A Minibinder Against a Rhodopirellula DUF4430 Protein

The starting design is a helical minibinder of 68 residues that lays its fourth helix across a DUF4430 domain-containing protein from Rhodopirellula. All structures and binding effects described here are computed predictions, not measurements.

Target: MIEDYAPTGEVTFDFVIDDETTKSYVVDNVAAGSTLETLMRNLSSPKMEIGGEGTTAFVNSIEGIATNATRGWTYTVDGEFATKGIGTMELNPPTKIVWKYTTFEEATAEKE

Starting design: SKKEVREIKREIRRVLAEARKKGLNKEEARKFVHEEFKKYFPKKLRNHMPEQEKLMLLHFELMKYAKQ

A model of the two together, with the target as the first chain:
């Protein structure tokens, strides 16, 4: 009875489009336990292509910038590289999500 | 680790080679490899790479699979 509360809170997105451009969005009232996939599929901006679902959900492009053979999109949660893909990542707001378009080497260097 | 990266790439390539033998187009191959990869994500391969890293490498290899 008491705990019908799933805490809700703010999720902030920064999408780093290039050296000079970061697009930022705020989503209010996000319930803890929501998956990142669900939240991102409900965003009206930026334009994204998200393929797969659940354990294989993957961001194929953001703002027309698509995964190719050497670069793609990865994200951090509160400054830490997330180990989970978006379909298995459960949010615990308040949360800051940063998406960057990098090589594999660039993405993995951030974990050091 | 570099060893783990090589292991994952090898497995992805093996599965994509099977997709080529089945004559799958890119979208069919994407689904095929995703289903095969679910077998490995929970653990059986003893590869500790984060899911996000494995998915990134998988999609890099998929881009090479597409020939139009």
């Amino acid at each position: 009875m008491i705990e019908d509360y799933a805490p809700t809170g703010e999720v902030t997105f920064d999408f780093v489009i290039d050296d000079e451009t970061t697009k930022s969005y705020v989503v209010d009232n996000v319930a803890a336990g929501s998956t990142l996939e669900t939240l991102m599929r409900n965003l009206s901006s930026p334009k994204m292509e998200i393929g797969g679902e659940g354990t294989t959900a993957f961001v194929n492009s953001i703002e027309g910038i698509a995964t190719n053979a050497t670069r793609g999109w990865t994200y951090t949660v509160d400054g830490e590289f997330a180990t989970k893909g978006i379909g298995t990542m459960e949010l615990n707001p308040p949360t800051k999500i940063v998406w960057k378009y990098t090589t594999f080497e660039e993405a993995t260097a951030e974990k050091e | 680790s570099k060893k783990e990266v090589r292991e994952i790439k090898r497995e992805i390539r093996r599965v994509l080679a099977e997709a080529r033998k089945k004559g799958l187009n890119k979208e069919e191959a994407r689904k095929f490899v995703h289903e095969e990869f679910k077998k490995y994500f929970p653990k059986k391969l003893r590869n500790h790479m984060p899911e996000q890293e494995k998915l990134m490498l998988l999609h890099f290899e998929l881009m090479k699979y597409a020939k139009q």

Residues belong to the binder unless marked as the target's. At the start of helix 4, Glu51 and Gln52 form backbone hydrogen bonds with target Thr83. Val5, Met49, Glu53, Met56 and Leu57 surround target Phe104, while Leu55 and His59 meet target Phe58. Farther along, Phe60 lies on the target loop from Thr67 to Arg71. Each mutant is compared with the reference, the best design so far.

The first mutant has tyrosine in place of His34, which touches and hydrogen-bonds to target Thr56, and glutamine in place of Lys67, which has no steady contact. The pair appears beneficial to predicted binding and becomes the reference. Tyr34 loses the hydrogen bond but lies against target Gly52 as well as Thr56. The larger ring may cover this loop better, although neither replacement is tested alone.

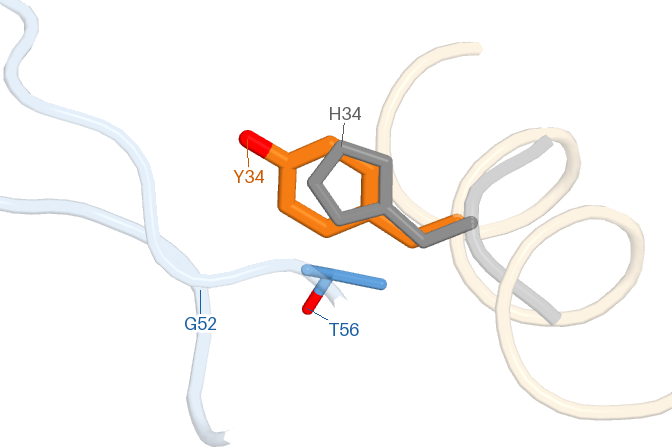
Tyrosine in place of His34 beside target Gly52 and Thr56, with the old side chain gray, the new one orange and target residues blue. These views use one predicted model apiece and draw its polar contacts as dashes; a bond that most other predictions lack is treated as absent in the text.

Next come three replacements in helix 4: leucine for Glu53, which touches target Phe81, Phe104 and Thr108; glutamate for His59, on target Phe58; and valine for Met63, on target Asn68 and Ala69. Predicted affinity stays about level, and the reference stands. Leu53 keeps both aromatic neighbors, Glu59 stays on target Phe58, and Val63 shifts to target Thr67 and Asn68. Met56 gains a contact while Pro50 and Glu51 lose some, so the effects may cancel.

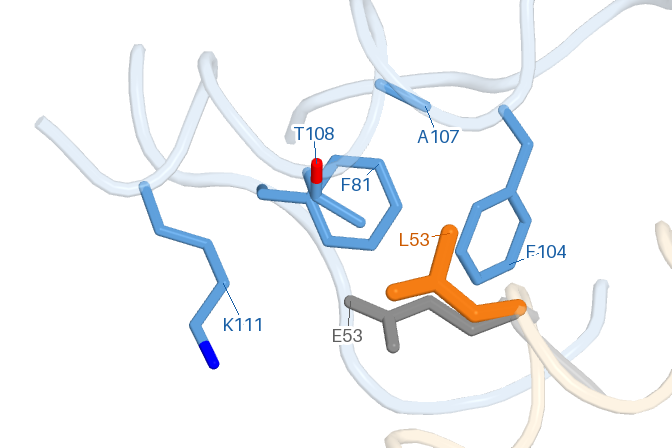
Leucine in place of Glu53, with target Phe81, Phe104, Thr108 and Lys111.

Another mutant puts alanine in place of Pro50, which rests on target Phe81 and Thr83, asparagine in place of Glu53, and tryptophan in place of Leu55, which touches target Thr56 and Phe58. The modelled complex is far less stable, and the mutant is dropped. It cannot be placed reliably on the target. A loosened loop, a short polar side chain among aromatic rings, or crowding by tryptophan could each contribute.

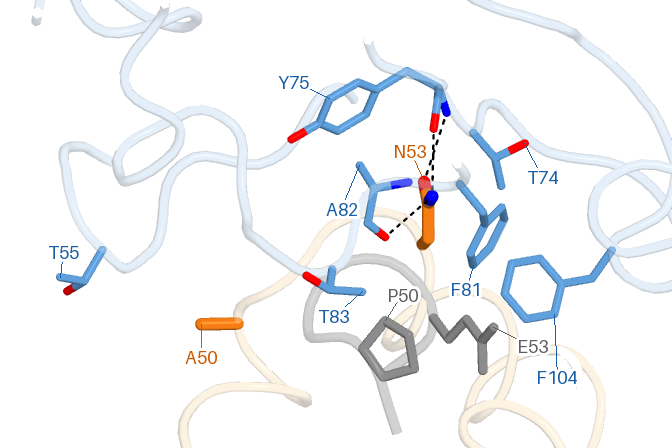
Asparagine for Glu53 and alanine for Pro50, with target Phe81, Thr83 and Phe104.

Tyrosine in place of Phe41, a loop residue without steady target contact, is paired with glutamate in place of His59, on target Phe58. Predicted affinity is much lower, so neither is kept. Glu59 still meets that ring, but Met49, Pro50 and Met63 each lose a contact. The added hydroxyl may disturb the binder's own packing, though the contacts do not establish this.

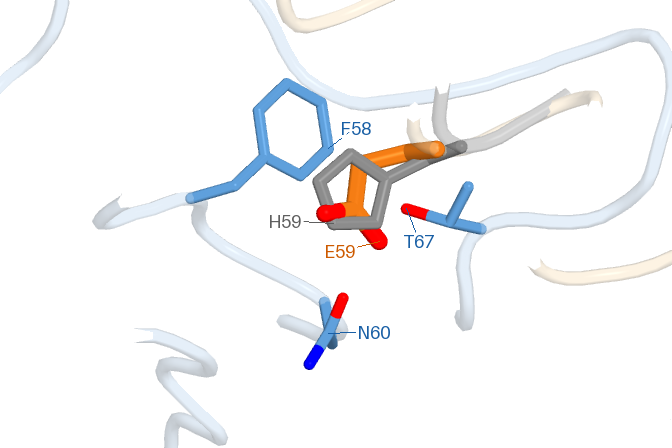
Glutamate in place of His59, with target Phe58, Asn60 and Thr67.

Threonine in place of Val5, which touches target Phe104 from helix 1, is combined with leucine for Glu53, beside the same ring, and valine for Met63, on the target's Asn68 loop. The prediction is a gain in binding, and this mutant becomes the reference. Thr5 keeps its contact, Leu53 lies against target Phe81 and Phe104, and Val63 adds target Thr67. Pro50 reaches target Lys111, while Glu51 loses its contacts with target Lys84, Gly85 and Thr88. Leucine plausibly suits the aromatic patch, but it and Val63 brought no gain alongside Glu59, so the credit belongs to the combination.

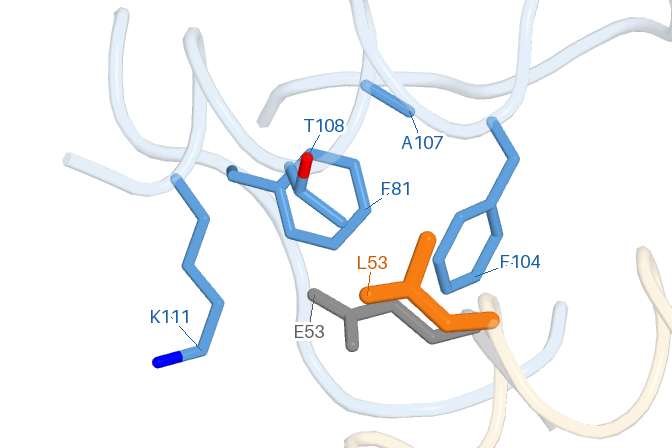
Leucine in place of Glu53, with target Phe81, Phe104 and Ala107.

When lysine replaces Glu11, glycine replaces Asn25 and glutamate replaces Arg46, all without steady target contact, predicted binding holds steady. The new residues also stay clear of the target, which probably explains why even charge reversals matter little. The reference is unchanged.

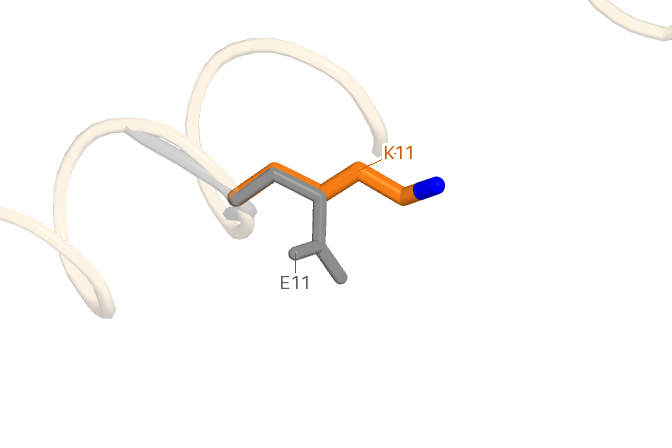
Lysine in place of Glu11, with no target residue close enough to draw.

The next mutant has leucine in place of Met56, which sits among target Gly72, Thr74 and Phe104; isoleucine in place of His59, on target Phe58; and phenylalanine in place of Lys64, on target Ala69. The set appears severely detrimental to predicted binding and is discarded. No dependable arrangement of the complex emerges. Branched leucine may fit poorly where flexible methionine lies, but either companion could be responsible.

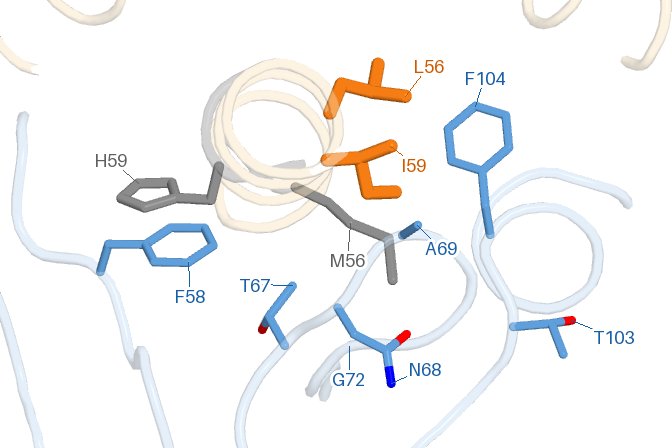
Leucine for Met56 and isoleucine for His59, with target Phe58, Gly72 and Phe104.

Arginine now takes the place of Glu51, whose backbone bonds to target Thr83, and glutamate that of His59, on target Phe58. Predicted affinity falls, and the reference stays. Both contacts survive, and Met56 gains target Phe58, so the contacts do not explain the decline. One possibility is repulsion between Arg51 and nearby target Lys84.

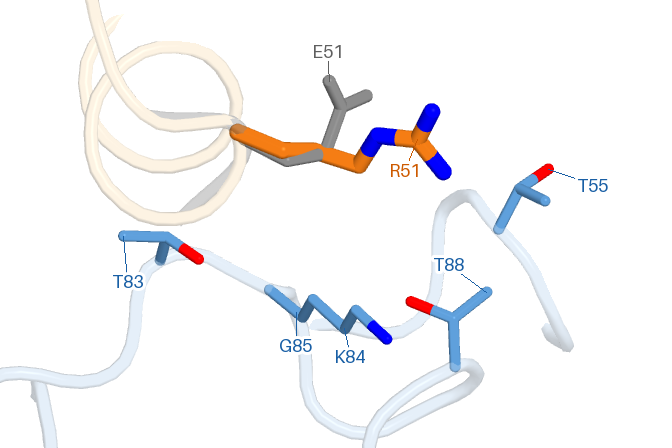
Arginine in place of Glu51, with target Thr83, Lys84 and Gly85.

Glutamate in place of His59, on target Phe58, is then paired with asparagine in place of Tyr40, a helix 2 residue without steady contact. The modelled complex is about equally stable, and the pair is not kept. Glu59 retains its contact, and Arg30 newly reaches target Gly51, Gly52 and Thr56. Glutamate thus seems tolerable at 59, which casts suspicion on its earlier partners Tyr41 and Arg51.

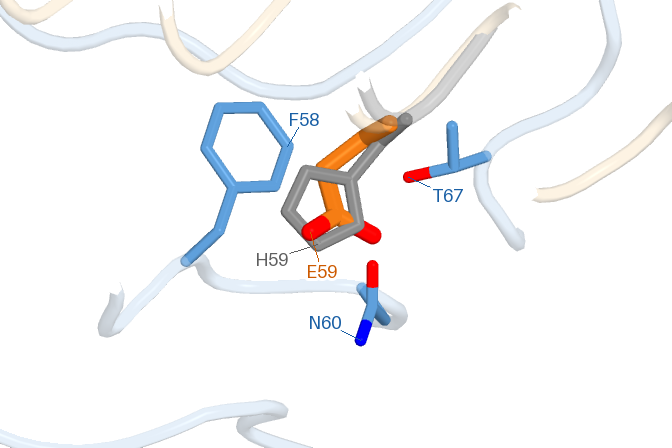
Glutamate in place of His59, beside target Phe58 and Asn60.

The same glutamate for His59 is next joined by phenylalanine in place of Lys54, which lies in helix 4 without steady target contact. Predicted affinity is higher, and this mutant becomes the reference. Glu59 stays on target Phe58 and now hydrogen-bonds to target Asn60, while Arg30 again meets target Gly51, Gly52 and Thr56. Phe54 makes no steady contact with the target. Since Glu59 gave no gain with other partners, Phe54 may help indirectly, perhaps by steadying the helix so that the new bond can form.

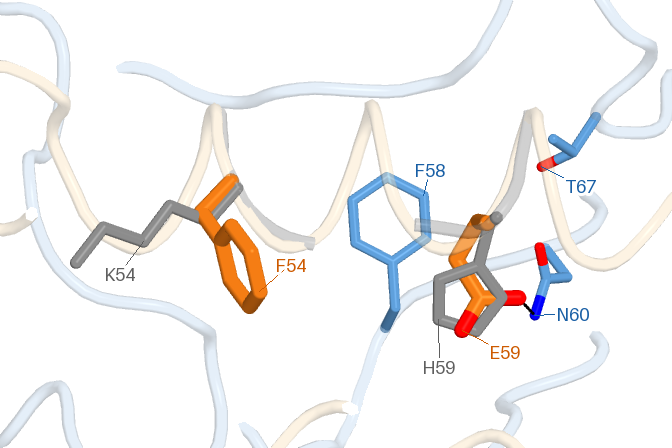
Glutamate for His59 and phenylalanine for Lys54, with target Phe58, Asn60 and Thr67.

Gln52 lies against target Thr74, Tyr75 and Phe81 and hydrogen-bonds to the target backbone at Tyr75, Ala82 and Thr83. Arginine is put in its place, with valine in place of Leu53, between target Phe81 and Phe104. The prediction is a large loss of binding, and the reference stands. Arg52 forms new hydrogen bonds but gives up the one to target Tyr75. Val53 loses target Phe81, and Met49, Pro50 and Met56 each lose a contact. Arginine is probably too long for the site, and valine may be too short to span both rings.

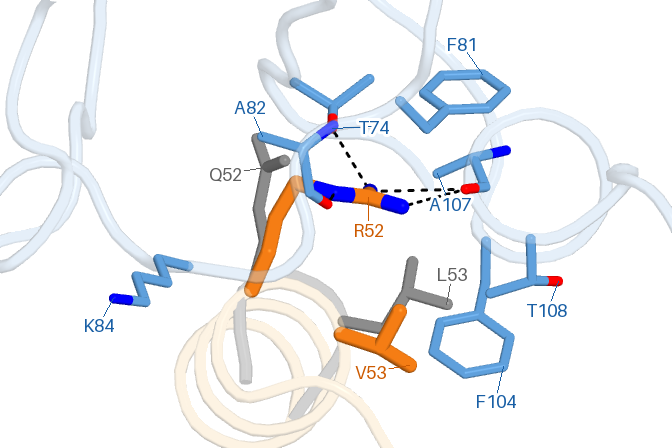
Arginine for Gln52 and valine for Leu53, with target Thr74, Phe81, Ala82 and Phe104.

Another mutant has tyrosine in place of Glu51, bonded to target Thr83; glutamate in place of Leu55, on target Thr56 and Phe58; and aspartate in place of Glu59, on target Phe58 and Asn60. Predicted binding declines sharply, and the set is dropped. Tyr51 keeps the backbone bond and adds target Gly85, but Glu55 and Asp59 only graze the target, and the bond to target Asn60 disappears. Arg30 shifts onto target Phe58. The likely cost is the loss of nonpolar cover on that ring, together with aspartate's shorter reach.

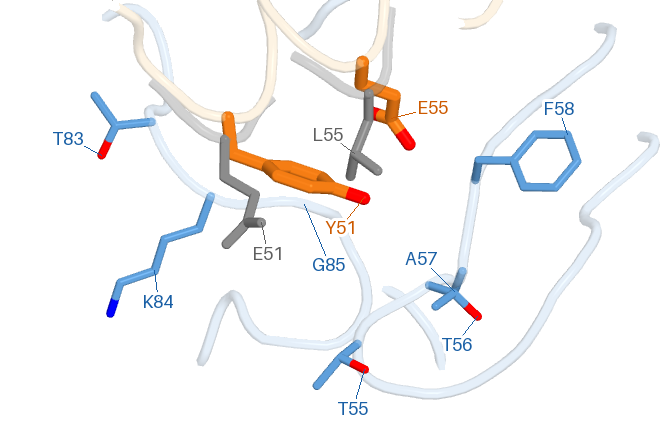
Tyrosine for Glu51 and glutamate for Leu55, with target Thr56, Phe58, Thr83 and Gly85.

Glutamate in place of Lys43 and lysine in place of Asn47 alter helix 3 positions that have no steady target contact. The pair appears inconsequential for predicted binding and is not kept. Both new side chains remain off the interface, presumably in solvent.

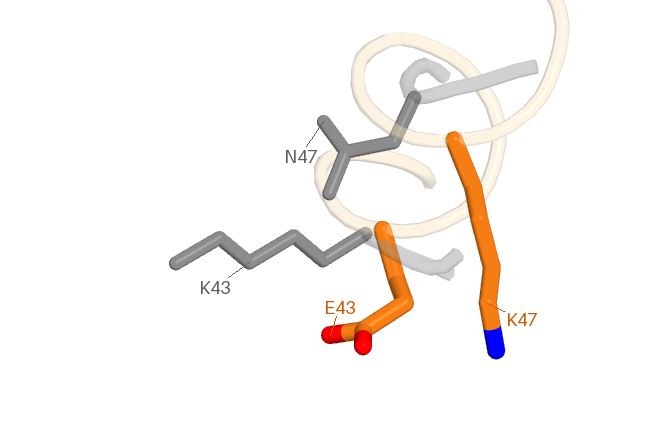
Glutamate for Lys43 and lysine for Asn47, with no target residue in drawing range.

With glycine in place of the loop residue Asn25 and lysine in place of Asn47, both away from the target, predicted affinity stays level. Neither gains a contact, and the loop seems to tolerate glycine's flexibility. The reference remains.

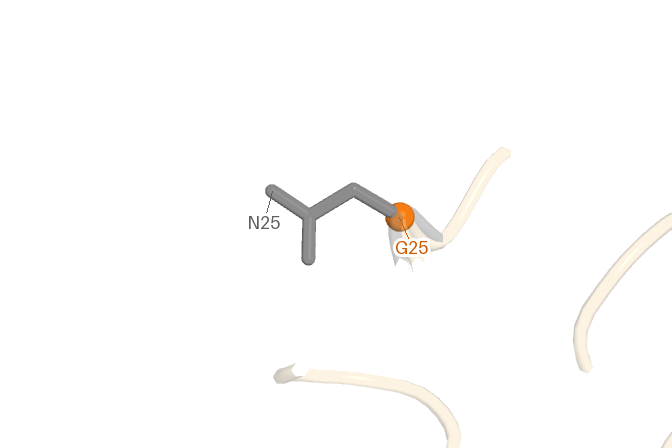
Glycine in place of Asn25, too far from the target for any of its residues to appear.

In helix 2, aspartate replaces Glu35 and glutamate replaces Lys38, neither of which holds a target contact. The modelled complex is about as stable as the reference, which is retained. The new acids stay off the target, and a contact gained between Leu53 and target Ala107 seems to count for little.

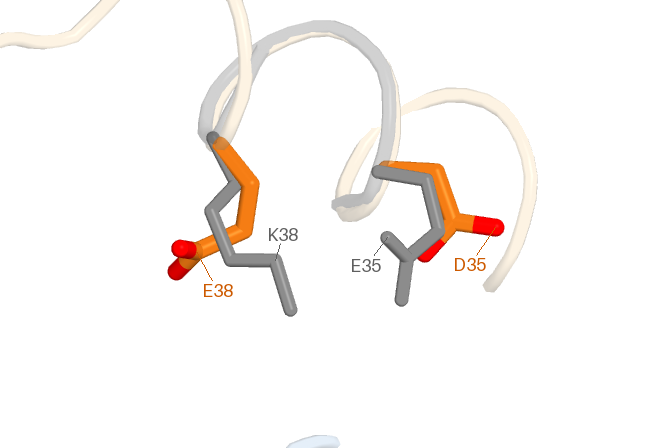
Aspartate for Glu35 and glutamate for Lys38, with no target residue near enough to show.

The next mutant has alanine in place of Pro50, on target Thr83 and Lys111; lysine in place of Leu53, on target Phe81 and Phe104; and arginine in place of Leu57, also on target Phe104. Predicted affinity is far lower, and the mutant is discarded. The model finds no convincing placement for it. Positive charges probably suit this aromatic patch poorly, especially near target Lys111. However, Ala50 also featured in an earlier large loss and may share the responsibility.

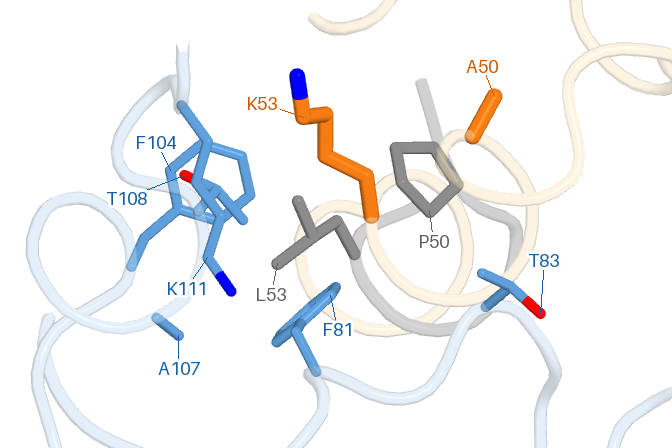
Lysine for Leu53 and alanine for Pro50, with target Phe81, Thr83, Phe104 and Lys111.

Glycine in place of Asn25 is combined with glutamate in place of Lys38, both positions lacking steady contact. The prediction is essentially no change in binding, and the reference stays. As in their earlier pairings, neither new residue engages the target.

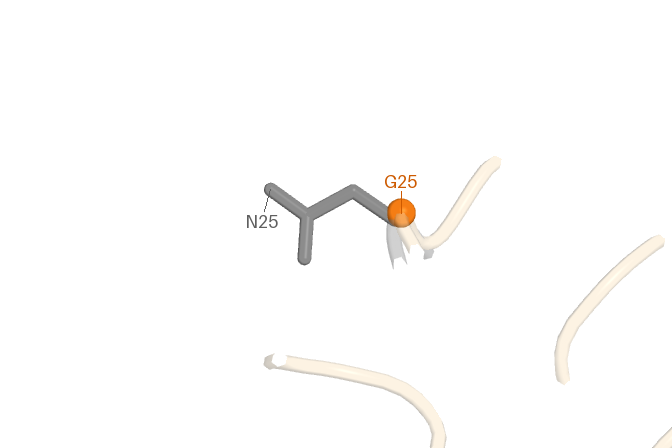
Glycine in place of Asn25, with no target residue close enough to draw.

When asparagine replaces Tyr40, valine replaces Lys44 and isoleucine replaces His48, none of which rests on the target, predicted binding holds steady. The added nonpolar side chains find no target surface to cover, which likely explains the indifference. They are not carried forward.

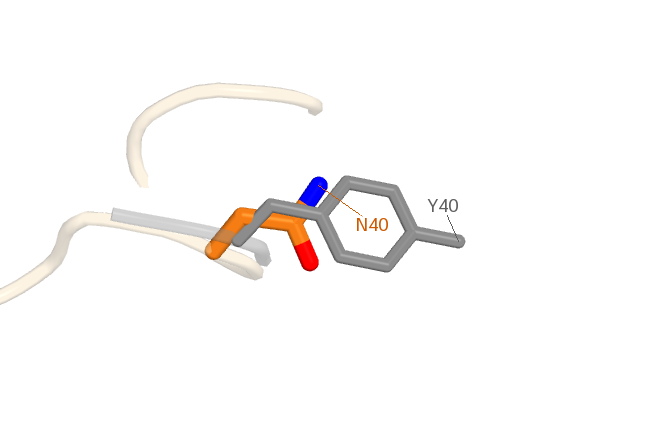
Asparagine in place of Tyr40, with no target residue in drawing range.

Met56 in the reference touches target Phe58, Gly72, Thr74, Phe104 and Ala107. Valine is put in its place, with aspartate in place of Glu59, which is bonded to target Asn60. The pair appears strongly detrimental to predicted binding and is dropped. Val56 only brushes target Trp73, Thr74 and Phe104, while Asp59 keeps target Phe58 but loses the hydrogen bond. Arg30 shifts and Leu55 leaves target Thr56. Both new side chains are shorter, and probably leave the center of the interface underfilled.

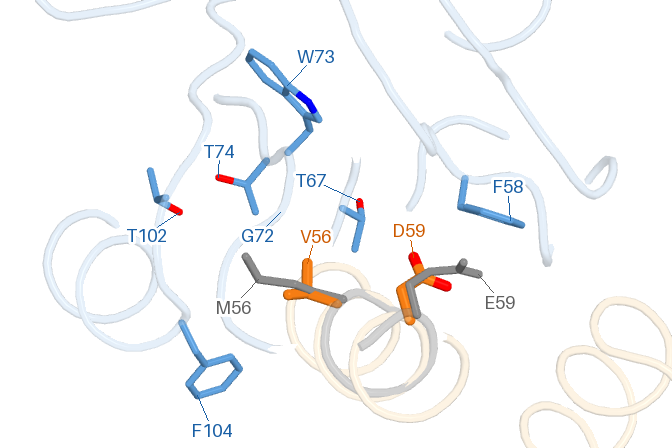
Valine for Met56 and aspartate for Glu59, with target Phe58, Trp73, Thr74 and Phe104.

The best design overall is the reference established by Phe54 and Glu59, which also carries Thr5, Tyr34, Leu53, Val63 and Gln67. Its interface is modelled with confidence, and it is predicted to bind far better than the starting design.

Final design: SKKETREIKREIRRVLAEARKKGLNKEEARKFVYEEFKKYFPKKLRNHMPEQLFLMLLEFELVKYAQQ

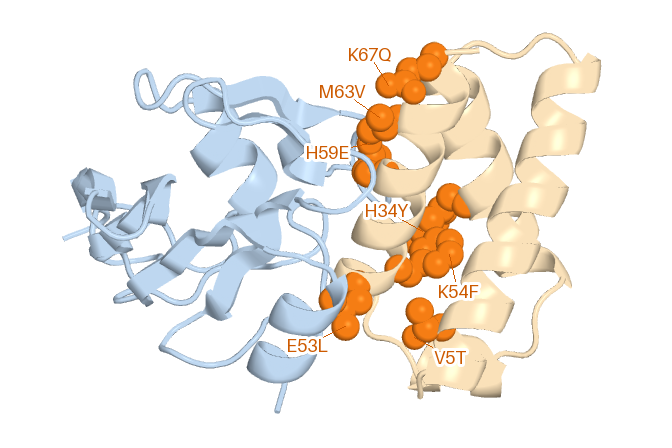
The final complex, with the target pale blue, the binder pale orange and side chains that differ from the start as orange spheres.

The predictions favor a helix that covers the target's exposed phenylalanines and is secured by well-placed hydrogen bonds. They favor leucine at 53 between target Phe81 and Phe104, leucine at 57 on target Phe104, leucine at 55 on target Phe58, and a long, flexible methionine at 56 in the middle. Glutamine at 52, following Pro50, suits the target backbone around Tyr75 and Thr83. Glutamate at 59, accompanied by Phe54, reaches target Asn60. At the edges, Tyr34 and Arg30 cover the target loop near Thr56, while Val63 and the untested Phe60 cover the loop near Thr67.

Because replacements always come in groups, the cautions apply to combinations. The predictions disfavor those that shorten 56 or 59, enlarge 52, remove Pro50 or Phe41, make 55 acidic or bulky, or put positive charge at 51, 53 or 57. Outlying positions such as 11, 25, 35, 38 and 47 accept the replacements tried with little predicted effect.